# Side-chain swaps in a minibinder against a PIN domain protein

Target, a PIN domain-containing protein from Euryarchaeota (possibly one domain of it): MSSSTDVVLDTSVLVKGFLPPLRRKHDEIYYRQLSVHLKAKELLKKAQNGEFILHEPVIALVETSTVLWRLSKSERIVDVGVEFLETYSIFYSDVYLMEDAMKLGRETGASGFDVLFLACAKKVNAKLITDDKKMYEKAVKAGIEAELLRELTSSP

Starting minibinder, 67 residues: NLSEKEKIEIAEKKFLELKAEYEAQGKSRFYTIRALFNYLRDTGKFDDPVDIQRAIIQGLKPYYFPI

Predicted complex (target, then binder):
């Protein structure tokens, strides 16, 4: 069985993959944001091509759709994101993840949606990819294999 | 045991059936993909959830654009 065949992408990665930088000024901040966007987009393309299997808590649909709407105000962008997740993810119910999520909350201090992403990754024994340093640190504390998006040199 | 090609063909055929059925009912694609996944699992012809998902990904390629 090949390593890195099972992946959880949290909302920070998903949103950055679906939405190019909104910054109008094409300065060094923009190009850093563009680099991160392209890394996330490459992961989405790999999941779409079956190069790894994407696993998600069901709540990822809610969080990703609402963040995409808030940032873009585009029904089209939200629909693309939701359709992608519906098509290319194996979903796990909150009820299925609940016991692990409660334990992880006590172990890591994670709460809300974050703890469900951690629980999904732990339950599946998947690698968690995030662009949130605090999420990364919580995953490592819980013994979950994790990577920071901005530090990826090659996709999984 | 089914070949990879046979698994993909089963997934594609059932996807088209469920899509037509669920669109007629106004149900979202989430329910179509979940119904497809559950159907394939219930056949007993797939090794595990990952085997099922791979067949779905490959079977749906003609109907979705890359992002």
């Amino acid at each position: 069985m090949s390593s890195s065949t099972d992946v959880v992408l949290d909302t920070s990665v998903l949103v950055k993959g679906f939405l190019p930088p909104l910054r109008r000024k094409h300065d060094e901040i923009y190009y850093r944001q563009l680099s991160v966007h392209l890394k996330a987009k490459e992961l989405l393309k790999k999941a779409q091509n079956g190069e790894f299997i994407l696993h998600e808590p069901v709540i990822a649909l809610v969080e990703t759709s609402t963040v995409l709407w808030r940032l873009s105000k585009s029904e089209r962008i939200v629909d693309v994101g939701v359709e992608f997740l519906e098509t290319y993810s194996i979903f796990y119910s909150d009820v299925y993840l609940m016991e692990d999520a409660m334990k992880l909350g006590r172990e890591t201090g994670a709460s809300g949606f974050d703890v469900l992403f951690l629980a999904c990754a732990k339950k599946v024994n998947a690698k968690l990819i995030t662009d949130d340093k605090k999420m990364y640190e919580k995953a490592v504390k819980a013994g979950i294999e994790a990577e920071l998006l901005r530090e990826l040199t090659s996709s999984p | 045991n089914l070949s990879e090609k046979e698994k993909i063909e089963i997934a594609e055929k059932k996807f088209l059936e469920l899509k037509a059925e669920y669109e007629a009912q106004g149900k979202s694609r989430f329910y179509t993909i979940r119904a497809l996944f559950n159907y394939l699992r219930d056949t007993g012809k797939f090794d595990d959830p990952v085997d099922i998902q791979r067949a779905i990904i490959q079977g749906l390629k003609p109907y979705y654009f890359p992002i």

In the starting model, the binder's second helix lay against target E83, E86 and T87. Its third helix covered a largely nonpolar patch formed by target G50, I53, Y88 and I90, and its C-terminal tail reached target L44, Q48 and F84. All structures were computed, and each change in binding reflects a model's assessment of the interface rather than a measurement. Every variant was made from the best design so far, called the parent, and compared with it.

## The third helix and the tail

The variant combining V50R and F65P ranked worse than the starting design. Binder R50 kept the valine's packing against target I53 and added a salt bridge to target D6, while P65 preserved the backbone hydrogen bond to target Q48. Binder Q53 also gained a hydrogen bond to the backbone of target Y88. These contacts did not explain the decline, and the pair was dropped.

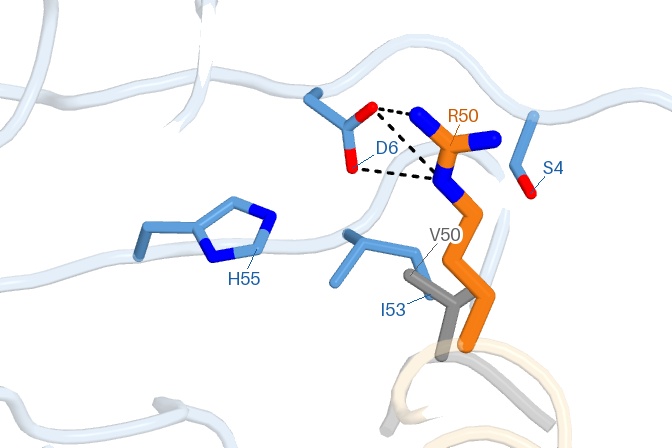
V50R beside target S4, D6, I53 and H55, with the old side chain in gray, the new one in orange and target residues in blue. The close-ups each come from a single predicted structure, whose polar contacts are dashed; some don't hold up in repeat predictions, and the text doesn't count them.

Predicted affinity was far lower with Q58S. In the parent, this third-helix glutamine only grazed target N49, yet with the shorter serine the binder could not be placed reliably. So light a contact left the size of the loss unexplained.

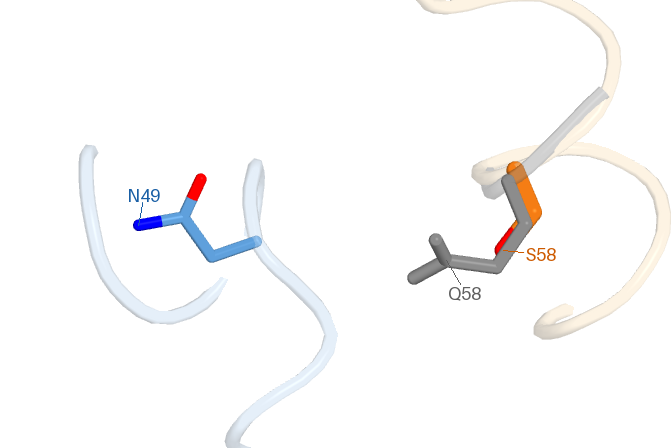
Q58S near target N49, with the variant laid onto the parent's pose.

## The second helix and the acidic patch

Together, R29K and F30R were predicted to impair binding severely. Binder R29 had formed a salt bridge with target E83, and F30 had rested against target E86. The variant had no dependable pose. Extra positive charge might seem suited to these glutamates, but it apparently could not replace the arginine's geometry, the aromatic ring, or both.

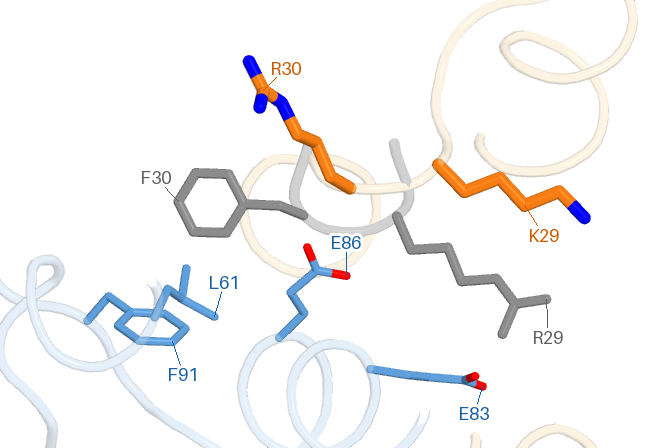
R29K and F30R overlaid on the parent's pose, with target L61, E83, E86 and F91.

I33M ranked better and became the parent. Isoleucine had touched target T87, whereas methionine reached both E86 and T87. Its longer, unbranched side chain probably fitted more closely along the target helix. In the tail, binder I67 picked up contact with target K45 and lost its backbone hydrogen bond to target Q48.

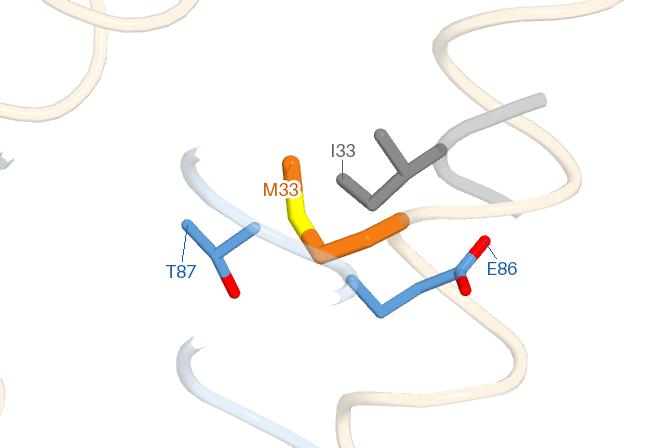
I33M against target E86 and T87.

The double swap S28D and R34N ranked far worse than this new parent. Binder S28, in the loop before the second helix, had hydrogen-bonded to target E83, and R34 had formed a salt bridge with target E86. No convincing complex emerged. Placing a carboxylate beside one glutamate and removing a positive charge from another could each have hurt, but the effects were not separated.

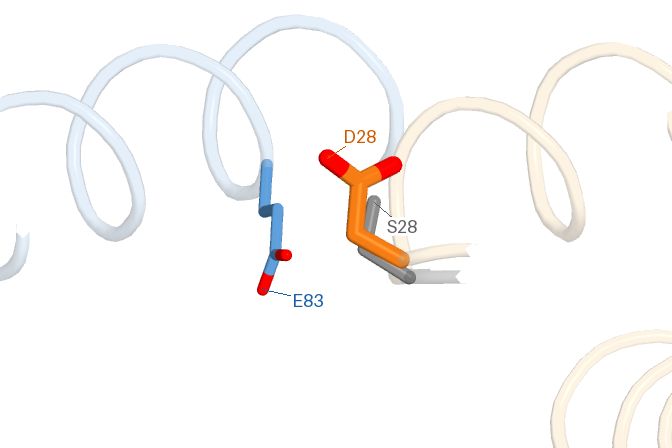
S28D beside target E83, with the variant superimposed on the parent's pose.

## Across the two helices and the tail

With F30R and I57H, predicted affinity fell far below the parent's. Binder F30 had lain against target V82 and E86, and I57, on the third helix, against target G50. Both swaps put polar groups where nonpolar ones had packed, which may be why the binder's placement became uncertain. Neither could be blamed alone.

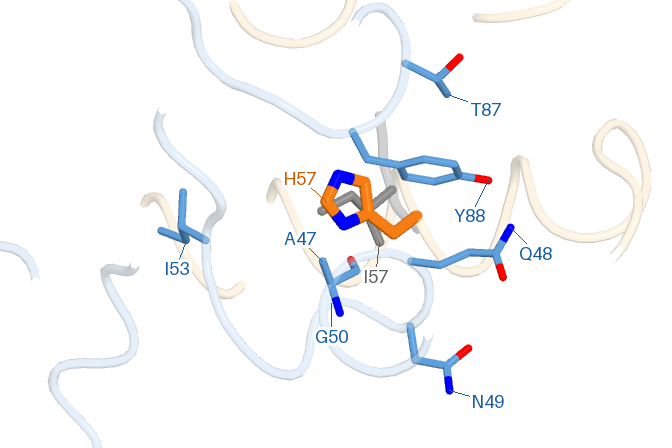
I57H among target residues including Q48, G50, I53 and Y88.

Pairing Q53M with F65P was predicted to improve binding, and both were carried forward. Binder Q53 had hydrogen-bonded to the backbone of target T87 and touched I90. Methionine gave up that bond and nestled among target I53, Y88 and I90, a plausible match for a flexible, nonpolar side chain. Proline lost the packing that binder F65 had made with target E83, F84 and Y88, but kept the backbone bond to Q48. Nearby, binder Y64 gained contact with target T87, while I67 reached target F18 and recovered its bond to Q48. Neither swap was tried alone, so the credit belonged to the pair.

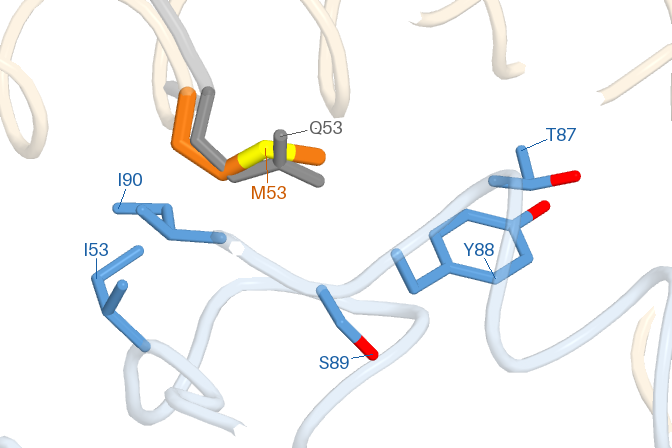
Q53M with target I53, T87, Y88, S89 and I90.

M53R ranked far worse. Arginine hydrogen-bonded to the backbone of target T87, Y88 and S89 and still touched Y88 and I90, but no longer met target I53. Binder F30 gained contact with target F91, whereas M33 lost target E86, and F37 and P49 both lost target I90. The new hydrogen bonds probably did not repay the lost packing and the cost of bringing a charge onto a nonpolar patch.

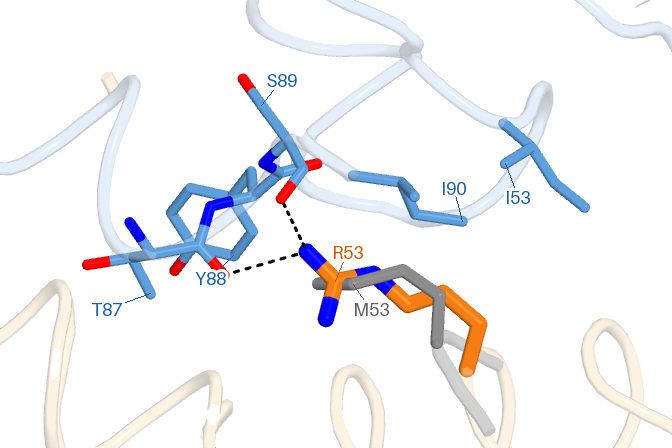
M53R alongside target I53, T87, Y88, S89 and I90.

In the tail, Y64F was predicted to impair binding greatly. Phenylalanine leaned on target T87 as tyrosine had, although binder P49 lost its contact with target I90. Only a hydroxyl group had been removed, and the contacts did not reveal why it mattered so much.

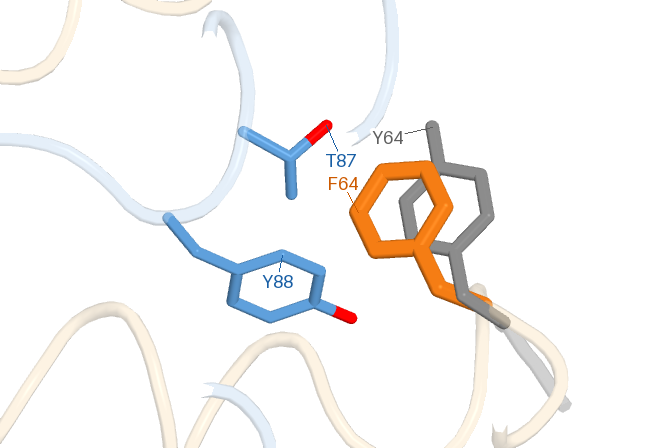
Y64F next to target T87 and Y88.

Predicted affinity was also much lower for I57K. The binder's isoleucine had covered target G50, and the lysine variant found no reliable pose. Glycine has no side chain and lets a nonpolar group settle close to the backbone, a setting that likely suited a charged amine poorly.

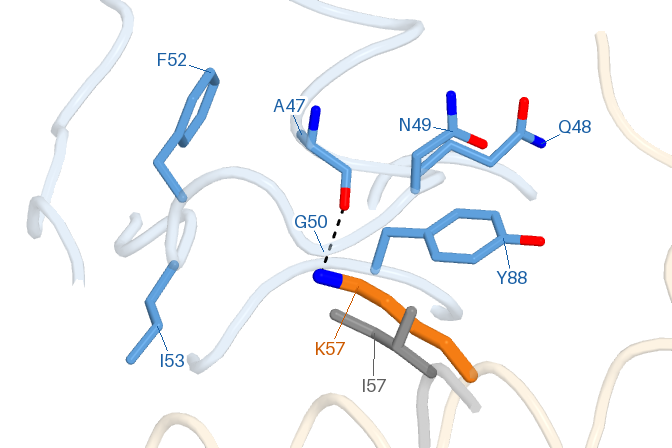
I57K near target residues including G50, F52, I53 and Y88.

At the binder's last residue, I67Q ranked far below the parent. Isoleucine had tucked against target F18, L44, K45, Q48 and F84, with its backbone hydrogen-bonded to Q48. Glutamine left the complex poorly defined, suggesting that this largely hydrophobic pocket disfavored a polar amide.

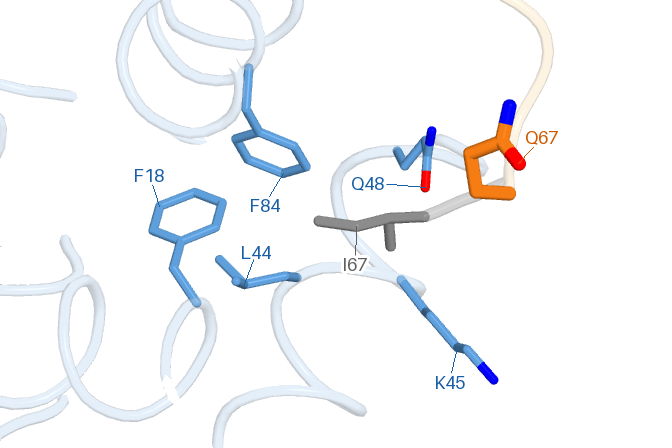
I67Q with target F18, L44, K45, Q48 and F84.

L60I gave higher predicted affinity and was kept in the parent. On the third helix, leucine had only brushed target T87, while isoleucine packed against target Y88. Binder R29 also gained contact with target T87. The two side chains are isomers, so the benefit probably came from shape, with the branch now closer to the backbone.

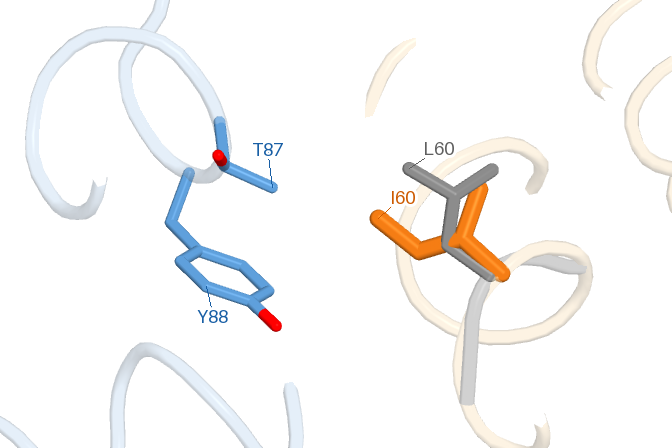
L60I beside target T87 and Y88.

## The acidic patch and its surroundings

A variant carrying F30K and R54I ranked far worse and could not be positioned with confidence. Binder F30 had both packed against target E86 and hydrogen-bonded to it through its own backbone. R54 had merely skimmed target S2, S3, S4 and I53. Losing the ring seemed the likelier cause, although F30 was never swapped alone.

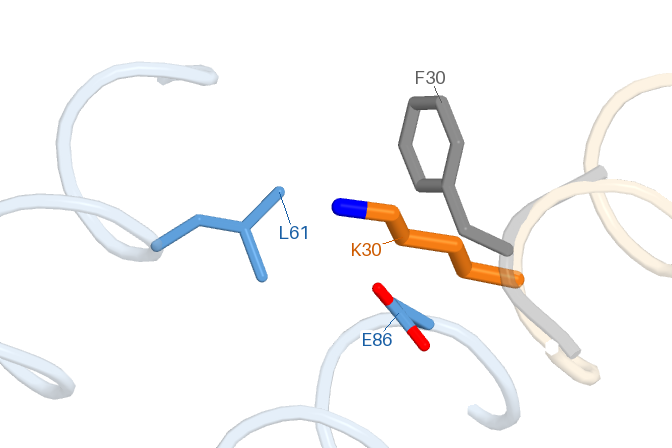
F30K laid onto the parent's pose, near target L61 and E86.

R29K combined with I67V was predicted to impair binding sharply. Lysine still touched target E83 but lacked the arginine's salt bridge to it, as well as the packing and hydrogen bond with target T87. Valine retained the backbone bond to target Q48 but packed only against K45. Binder F30 lost its bond to target E86, and M33 its packing there. Although both swaps preserved chemical class, either shorter side chain may have lacked the necessary reach.

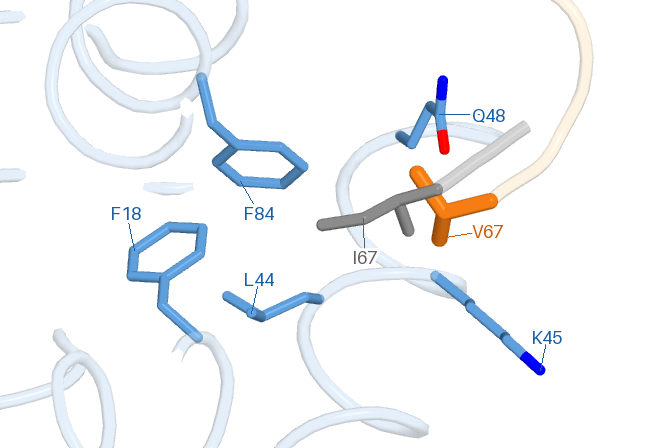
I67V among target F18, L44, K45, Q48 and F84.

With M33Q, predicted affinity was far lower. Methionine had lain along target E86 and T87, whereas glutamine hydrogen-bonded to the backbone of target S89 and F91, and the binder shifted. New contacts formed, including binder F30 with target V58, but R29 lost its packing on target E83 and M53 lost target Y88. The amide may have found polar partners at the expense of the wider fit.

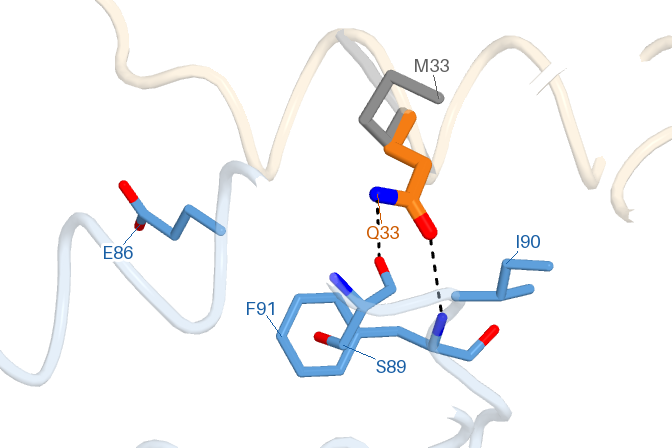
M33Q with target E86, S89, I90 and F91, showing the parent laid onto the variant's pose.

## Along the third helix

M53S ranked much worse than the parent. Of the methionine's partners, target I53, Y88 and I90, serine reached only I90. It was probably too small and polar to cover the patch.

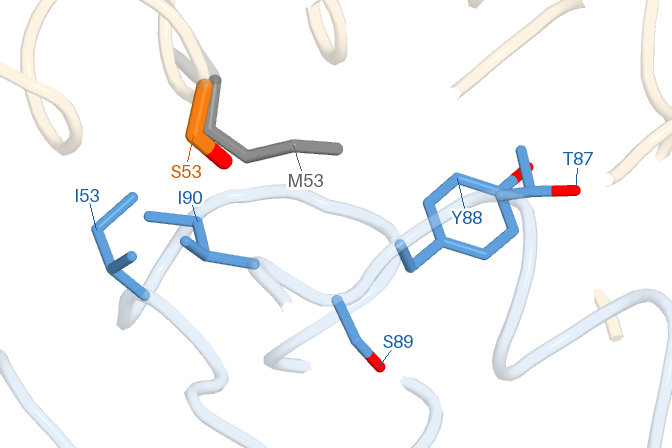
M53S facing target I53, T87, Y88, S89 and I90.

K61S left predicted affinity about the same and was not kept. The binder's lysine had made only glancing contact with target Q48 and N49, and serine made no consistent contact. Binder Q58 lost a hydrogen bond to the backbone of target N49 at no apparent cost.

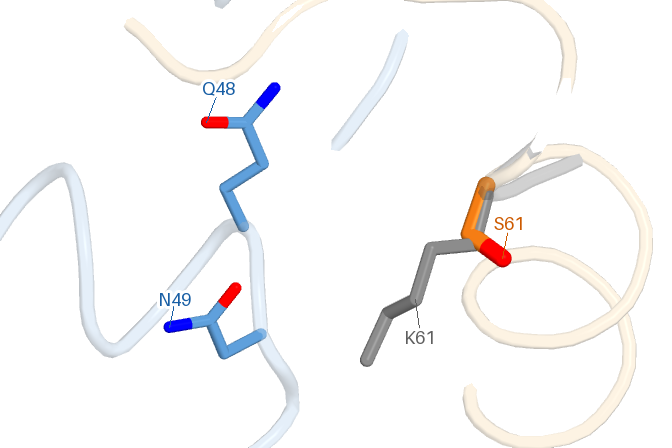
K61S near target Q48 and N49.

## The whole interface

The best design carried I33M, Q53M, L60I and F65P. It ranked far better than the start, and its interface was modelled with confidence.

Final sequence: NLSEKEKIEIAEKKFLELKAEYEAQGKSRFYTMRALFNYLRDTGKFDDPVDIMRAIIQGIKPYYPPI

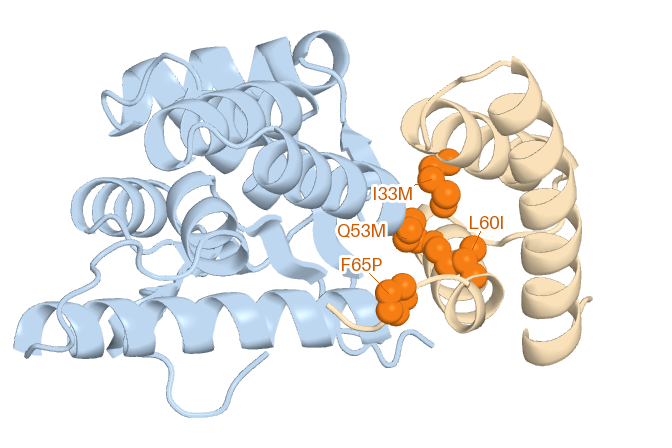
The final complex, with the target in pale blue, the binder in pale orange and side chains that differ from the start as orange spheres.

The predictions favored well-fitted nonpolar side chains on the binder: methionine at 33 along target E86 and T87, methionine at 53 over target I53, Y88 and I90, and isoleucines at 57 over target G50, at 60 against target Y88 and at 67 in the pocket lined by target F18, L44 and F84. They also favored keeping binder R29 opposite target E83 and F30 against target E86, though that evidence came only from paired swaps. Binder Q58 and Y64 were best retained, for reasons the contacts left unclear. Position 65 could make its backbone bond as a proline, and 61 tolerated serine.

The changes to avoid, by these predictions, were polar or charged replacements at binder positions 33, 53, 57 and 67. Even where such side chains made new hydrogen bonds, the variants ranked well below parents that kept the nonpolar packing.